Researcher: The site on this MBL fold metallo-hydrolase mixes exposed hydrophobic side chains with charges of both signs. How does a helical minibinder of 64 residues cover the greasy parts while satisfying the polar ones?

The target: MKPKIEEIDFGKVVINGENYRDKDLIVYWDGTIETREKSHTFSEKDFKSILKKKPETVIISTGFYDCVKVDNMIDVLGRLHKVKVIKSRTQEACKTFNELEGKIAIFIHPTC

The starting binder: QNEELREILEDMILLYQRYLSFRRQRNANGGEQGEEEEEEEEEDYKEELKELFAAYAKAAKQQQ

This is the structural model for those sequences.
């Protein structure tokens, strides 16, 4: 069952009652939650890792202040693999994840 | 019209440049670890390039 992002504040994400602080998250429609050390980059390698689960849509949060650099190769790969790519600031991205149905994956950068 | 062909061509150029960068780094990593992962990554690039070329050829034929 697709998890719901219950709270998103600067540096804090709550999913299924669990608090995640100051970490980047990748949340999948099947309930899988991955963490990584915070970074202001979202790379081709990061995207390819998500594609292994064969999502229909990948939402990439760019941070509360749009500080995440998203590799332009990701647009190429999205078109090639027929995966919809949505980029927005973190609060909007989390809202979109909660609203969309289907095989949705989201990258959450909960700080800058 | 030509906007689709141009977009596919630009995608091919970027992907090919990333492939060449990958090849240079793979060659520079003499005595490397994780060779199986690098082999898989190289095959991914090759398959992606083949797919883009096929998409370009299809789009070009539809504009004849």
């Amino acid at each position: 069952m697709k998890p719901k992002i219950e709270e998103i504040d600067f540096g804090k994400v709550v999913i299924n009652g669990e608090n995640y602080r100051d970490k980047d998250l990748i949340v999948y429609w099947d309930g899988t939650i991955e963490t990584r050390e915070k970074s202001h980059t979202f790379s081709e390698k990061d995207f390819k890792s998500i594609l292994k689960k064969k999502p229909e849509t990948v939402i990439i949060s760019t941070g509360f202040y749009d500080c995440v650099k998203v590799d332009n190769m990701i647009d190429v790969l999205g078109r090639l693999h027929k995966v919809k790519v949505i980029k927005s600031r973190t609060q909007e991205a989390c809202k979109t994840f909660n609203e969309l149905e289907g095989k949705i994956a989201i990258f959450i950068h909960p700080t800058c | 019209q030509n906007e689709e062909l141009r977009e596919i061509l630009e995608d091919m150029i970027l992907l090919y440049q990333r492939y060449l960068s990958f090849r240079r780094q793979r060659n520079a990593n003499g005595g490397e670890q994780g060779e199986e992962e690098e082999e898989e990554e190289e095959e991914d690039y090759k398959e992606e390039l083949k797919e883009l070329f096929a998409a370009y050829a299809k789009a070009a034929k539809q504009q004849q």

Modeller: Its first helix lies along the target's N72, M73, V76 and R79, and its second meets K48, L80 and H81. Target E44 is reached from either helix. All structures and effects here come from comparing computer predictions, and none is measured.

Researcher: Binder R18, in the first helix, forms salt bridges with target E44 and D71, hydrogen-bonds to N72 and rests against M73. Is complex formation favoured or disfavoured by R18D?

Modeller: Strongly disfavoured in the prediction, which finds no reliable bound arrangement. Aspartate probably brings repulsion to an acidic patch that arginine complements.

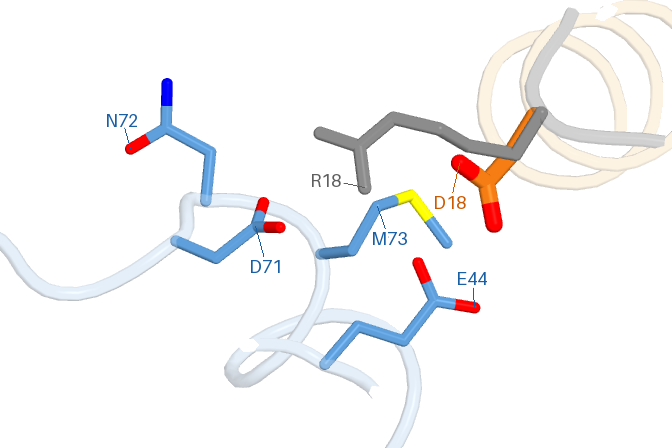
R18D by target E44, D71, N72 and M73, with the old side chain gray, the new one orange and target residues blue. In every panel, a dashed line is a polar contact in that particular model; the text goes by what most predictions agree on, which may be fewer bonds.

Researcher: True or false: with R18K at that same spot, the binder no longer binds as well as the baseline.

Modeller: True, predicted binding is far weaker. Lysine keeps target D71 and M73 but loses E44 and N72. Binder L14 also leaves N72, while binder E48 loses its hydrogen bond to H81 and sits near the like-charged target E44. Positive charge alone seems insufficient.

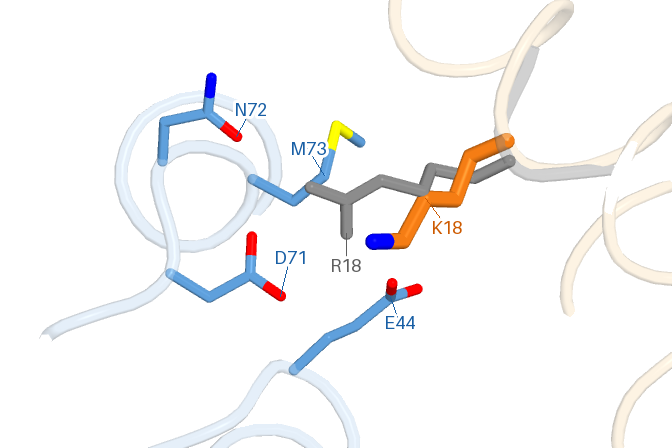
R18K with target E44, D71, N72 and M73.

Researcher: Binder E48, in the second helix, pairs with target K48, packs against L80 and hydrogen-bonds to H81. Explain what E48D does to binding.

Modeller: It enhances predicted binding and becomes the baseline. Aspartate retains L80 and H81 but gives up the K48 salt bridge. A shorter, less flexible acid may hold H81 more economically, though the contacts alone don't explain the gain.

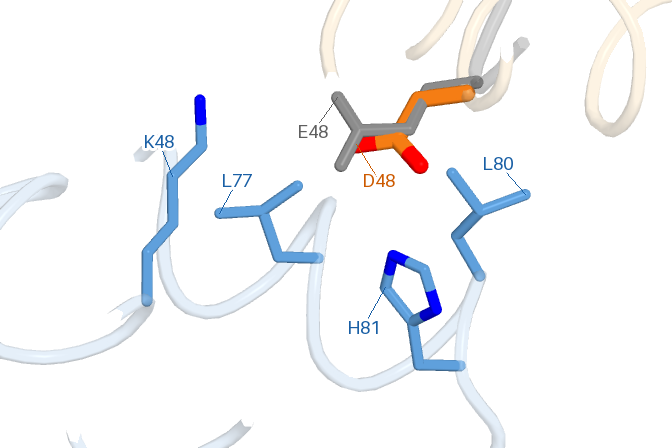
E48D with target K48, L77, L80 and H81.

Researcher: Binder E7, in the first helix, lies against target R79 and forms a salt bridge with it. Does E7Q favour or disfavour the complex?

Modeller: The model favours it, so the baseline is now E7Q+E48D. Glutamine still lies against R79, without the salt bridge. Binder D11 already pairs with that arginine, so another acid may be dispensable, but why removing it helps is unclear.

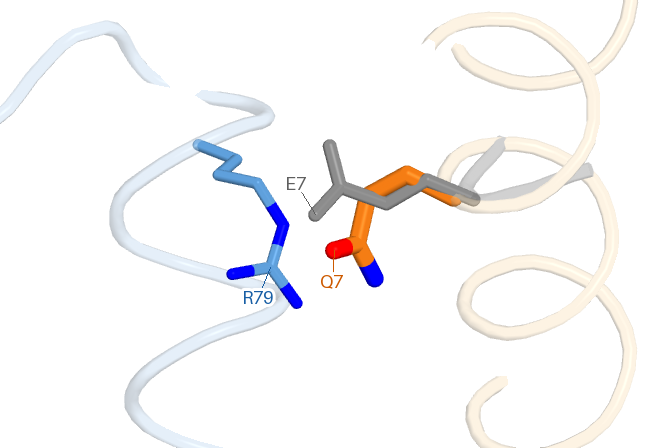
E7Q beside target R79.

Researcher: Binder D44, in the second helix, has no persistent contact with the target. True or false: D44E weakens binding.

Modeller: False, it is predicted to bind about as well. The longer acid only grazes target K48, probably too lightly to matter. The baseline keeps D44.

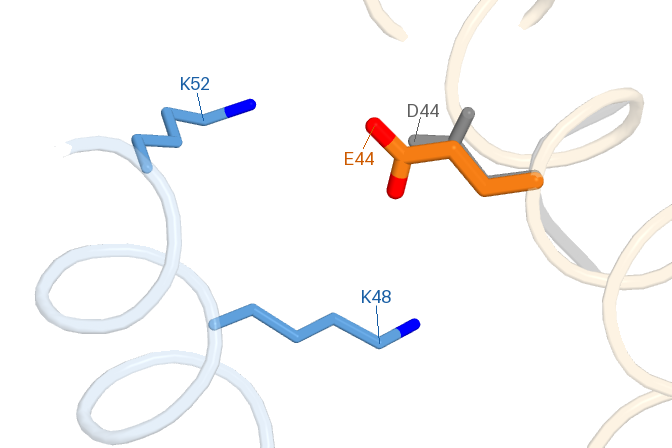
D44E with target K48 and K52.

Researcher: Its neighbour, binder E43, also makes no lasting contact. What does E43R do?

Modeller: It leaves computed binding essentially unchanged and is not kept. Arginine finds no steady partner either, so the reversed charge seems to go unnoticed.

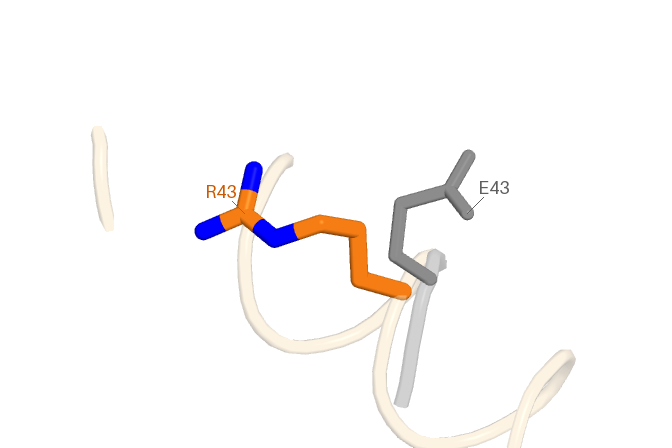
E43R, with no target residue near enough to draw.

Researcher: Binder Q63, at the end of the second helix, is clear of the target. Is the complex favoured or disfavoured by Q63A?

Modeller: Neither, in the prediction, and Q63 stays. Alanine is equally out of contact, so trimming the side chain presumably costs the interface nothing.

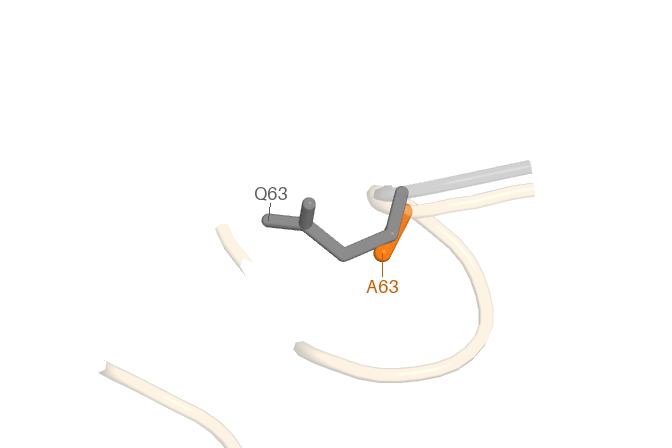
Q63A, with no target residue close by.

Researcher: Binder Q7 rests against target R79. True or false: with Q7Y, binding falls below the baseline.

Modeller: True, it is expected to bind less well, and Q7 stays. Aromatic rings can stack on arginine, but this tyrosine holds no steady contact. The slimmer glutamine and glutamate apparently fit alongside R79 more readily.

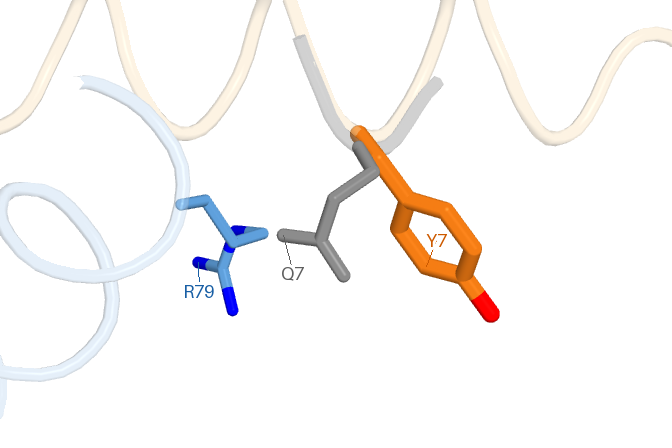
Q7Y beside target R79.

Researcher: Binder L14, in the first helix, sits against target N72 and M73. Explain the effect of L14Y.

Modeller: It greatly impairs predicted binding and is dropped. Tyrosine keeps those neighbours and adds V76, so lost contacts are not the explanation. Its broad, rigid ring may be awkward to accommodate here.

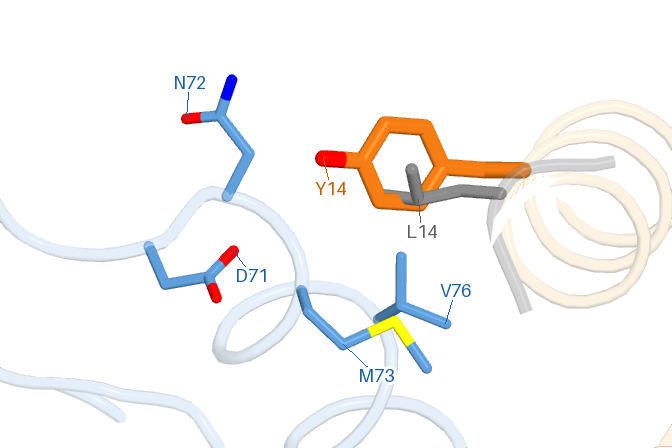
L14Y with target D71, N72, M73 and V76.

Researcher: Binder Q33, in the loop, has no regular partner on the target. Does Q33E help or hinder complex formation?

Modeller: Neither; the modelled binding is much the same, and Q33 remains. Glutamate also stays free of the target, so its charge probably has little to act on.

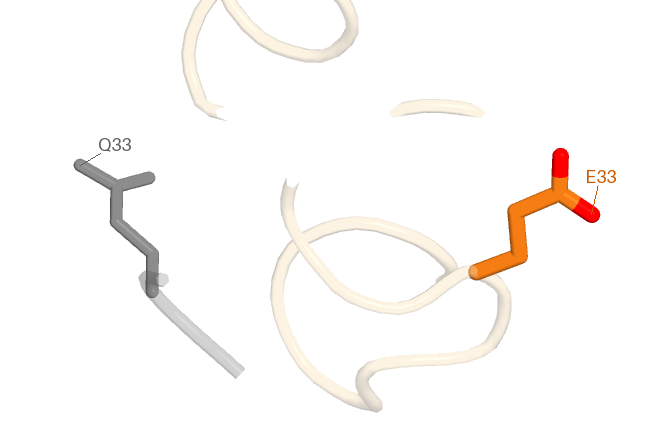
Q33E, with the old binder overlaid on the new pose and no target residue in range.

Researcher: Binder R18 touches target E44, D71, N72 and M73. True or false: R18M makes a weaker binder.

Modeller: True, far weaker by prediction, with no dependable pose. Methionine offers a long hydrophobic chain but no charge or good hydrogen-bond donor, which probably leaves the target's acids unsatisfied. R18 stays.

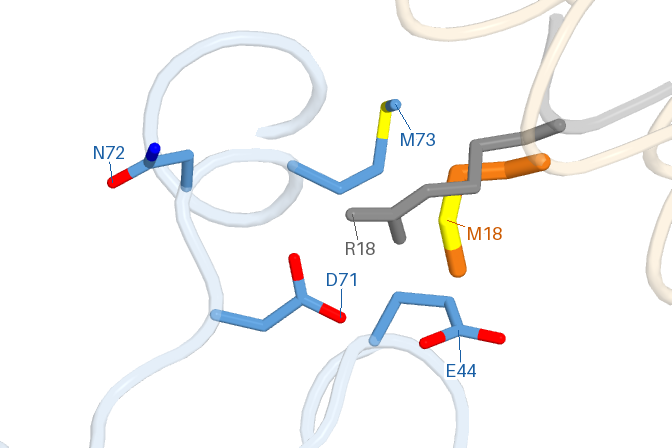
R18M with target E44, D71, N72 and M73.

Researcher: In the baseline, binder E51 in the second helix leans on target L80. What does E51I do to binding?

Modeller: It leaves predicted binding about where it is, so E51 is retained. Isoleucine leans on L80 too. The carbon stem of glutamate may already supply all the packing this position needs.

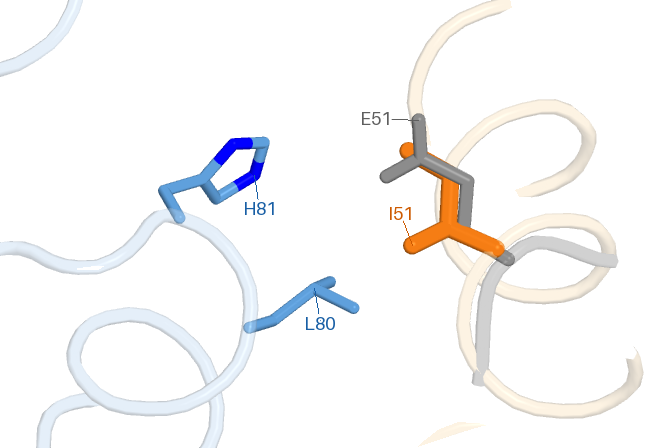
E51I with target L80 and H81.

Researcher: Binder L14 meets target N72 and M73. Is the complex favoured or disfavoured by L14M?

Modeller: Neither, according to the model, and L14 stays. Methionine touches N72, M73 and V76, just as tyrosine does, but without the penalty. That suggests side-chain shape and flexibility matter more than reaching V76.

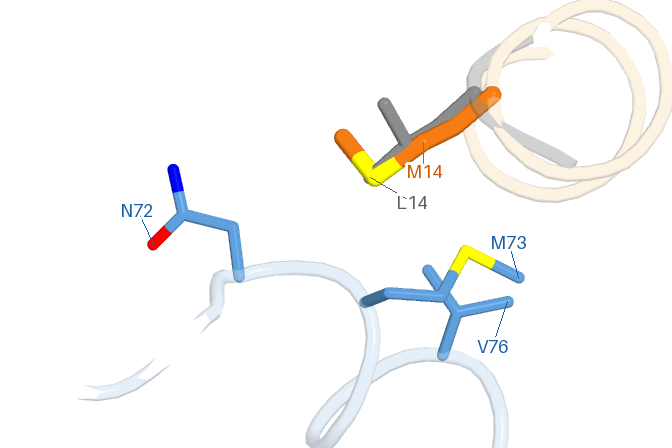
L14M with target N72, M73 and V76.

Researcher: Binder D11, in the first helix, packs against target V76 and forms a salt bridge with R79. True or false: D11M binds less well than the baseline.

Modeller: True, predicted binding drops sharply, so D11 stays. Methionine touches V76 and R79, but the salt bridge is gone and binder Q7 loses its contact with R79. With position 7 neutral, D11 is the acid left to pair with that arginine, and hydrophobic contact seems a poor substitute.

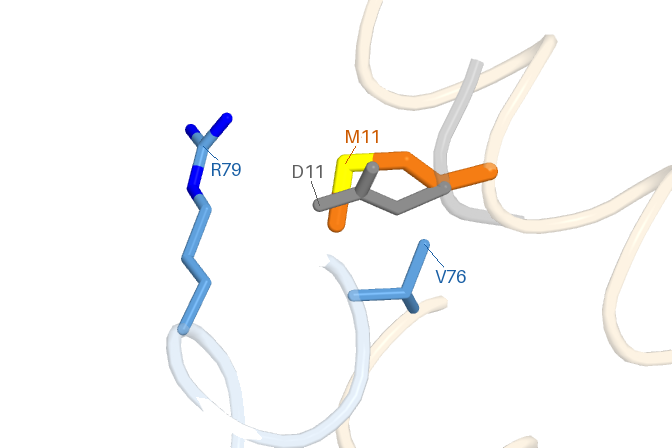
D11M with target V76 and R79.

Researcher: Binder R18 still engages target E44, D71, N72 and M73. Explain what R18K does now that the baseline carries E7Q+E48D.

Modeller: It again severely impairs predicted binding and is not kept. Lysine holds only D71 and M73. This time the other contacts survive, which points to the local loss: its compact amine apparently cannot span E44, D71 and N72 as arginine's broad guanidinium group does.

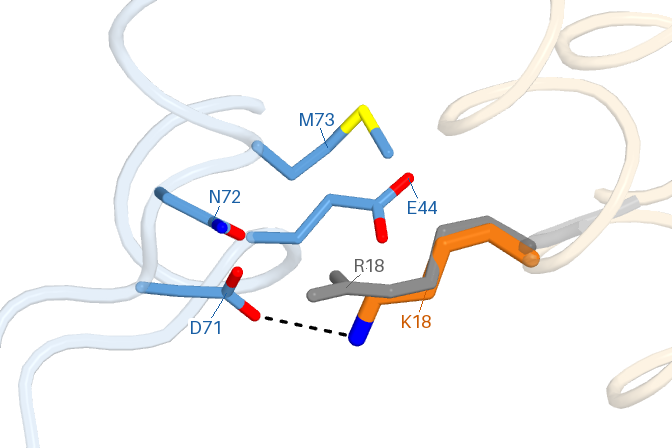
R18K in the E7Q+E48D binder, with target E44, D71, N72 and M73.

Researcher: Binder D48 touches target L80 and hydrogen-bonds to H81. Does D48Y favour or disfavour the complex?

Modeller: It is heavily disfavoured in the model, and D48 remains. Tyrosine packs against L77 and L80 but makes no hydrogen bond to H81. The added hydrophobic contact seems not to repay that loss, and bulk may contribute.

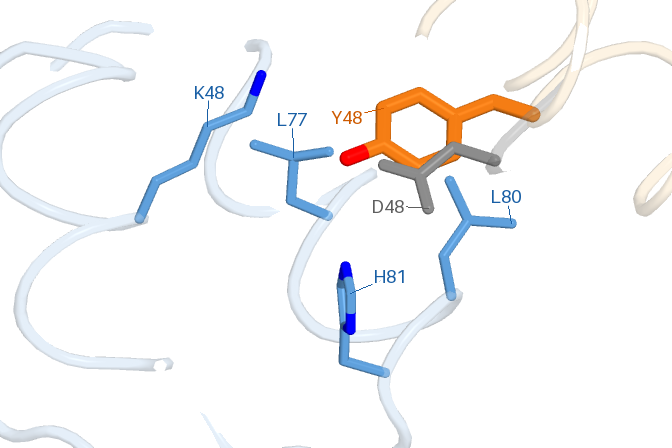
D48Y with target K48, L77, L80 and H81.

Researcher: True or false: with D48V at that same position by target L80 and H81, binding falls short of the baseline.

Modeller: True, it is predicted to fall far short. Valine keeps L80 but cannot hydrogen-bond to H81, and binder R18 loses its salt bridge to target E44. Since a small replacement suffers too, the missing polar contact is a likelier common cause than bulk.

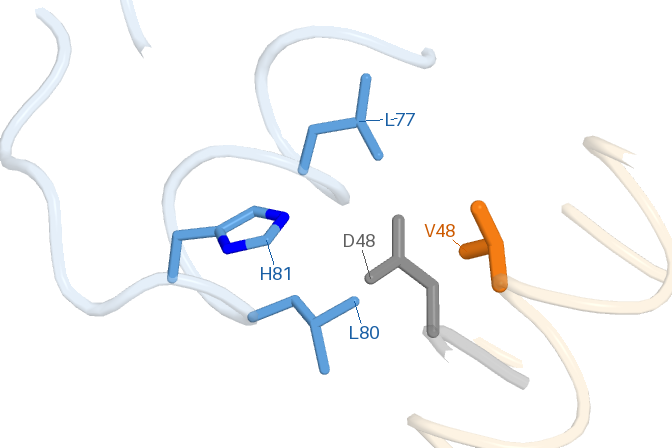
D48V with target L77, L80 and H81.

Researcher: Which design comes out best overall?

Modeller: E7Q+E48D, which has a confidently modelled interface and is predicted to bind far better than the start.

Its sequence: QNEELRQILEDMILLYQRYLSFRRQRNANGGEQGEEEEEEEEEDYKEDLKELFAAYAKAAKQQQ

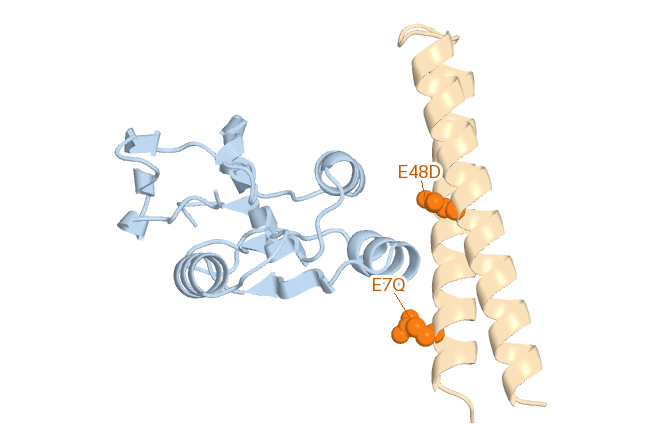
The final complex, with the target pale blue, the binder pale orange and the side chains changed from the start as orange spheres.

Researcher: So what does this target want from a binder?

Modeller: The predictions favour arginine at binder position 18, spanning target E44, D71 and N72; aspartate at 11, paired with R79; and an acid at 48, preferably aspartate, hydrogen-bonded to H81. Beside R79, position 7 does best with glutamine. Position 14 suits leucine or methionine against N72 and M73.

Binder L15 on target M73, L52 on L80 and Y45 hydrogen-bonded to E44 complete the interface, though no mutant tests them. Binder positions 33, 43, 44, 51 and 63 tolerate the edits tried, without gain.

The predictions argue against tyrosine at 7, 14 or 48, against lysine or aspartate at 18, and against trading the polar contacts at 11, 18 and 48 for hydrophobic ones. They also suggest judging each salt bridge separately, since those from binder positions 7 and 48 can go while computed binding improves.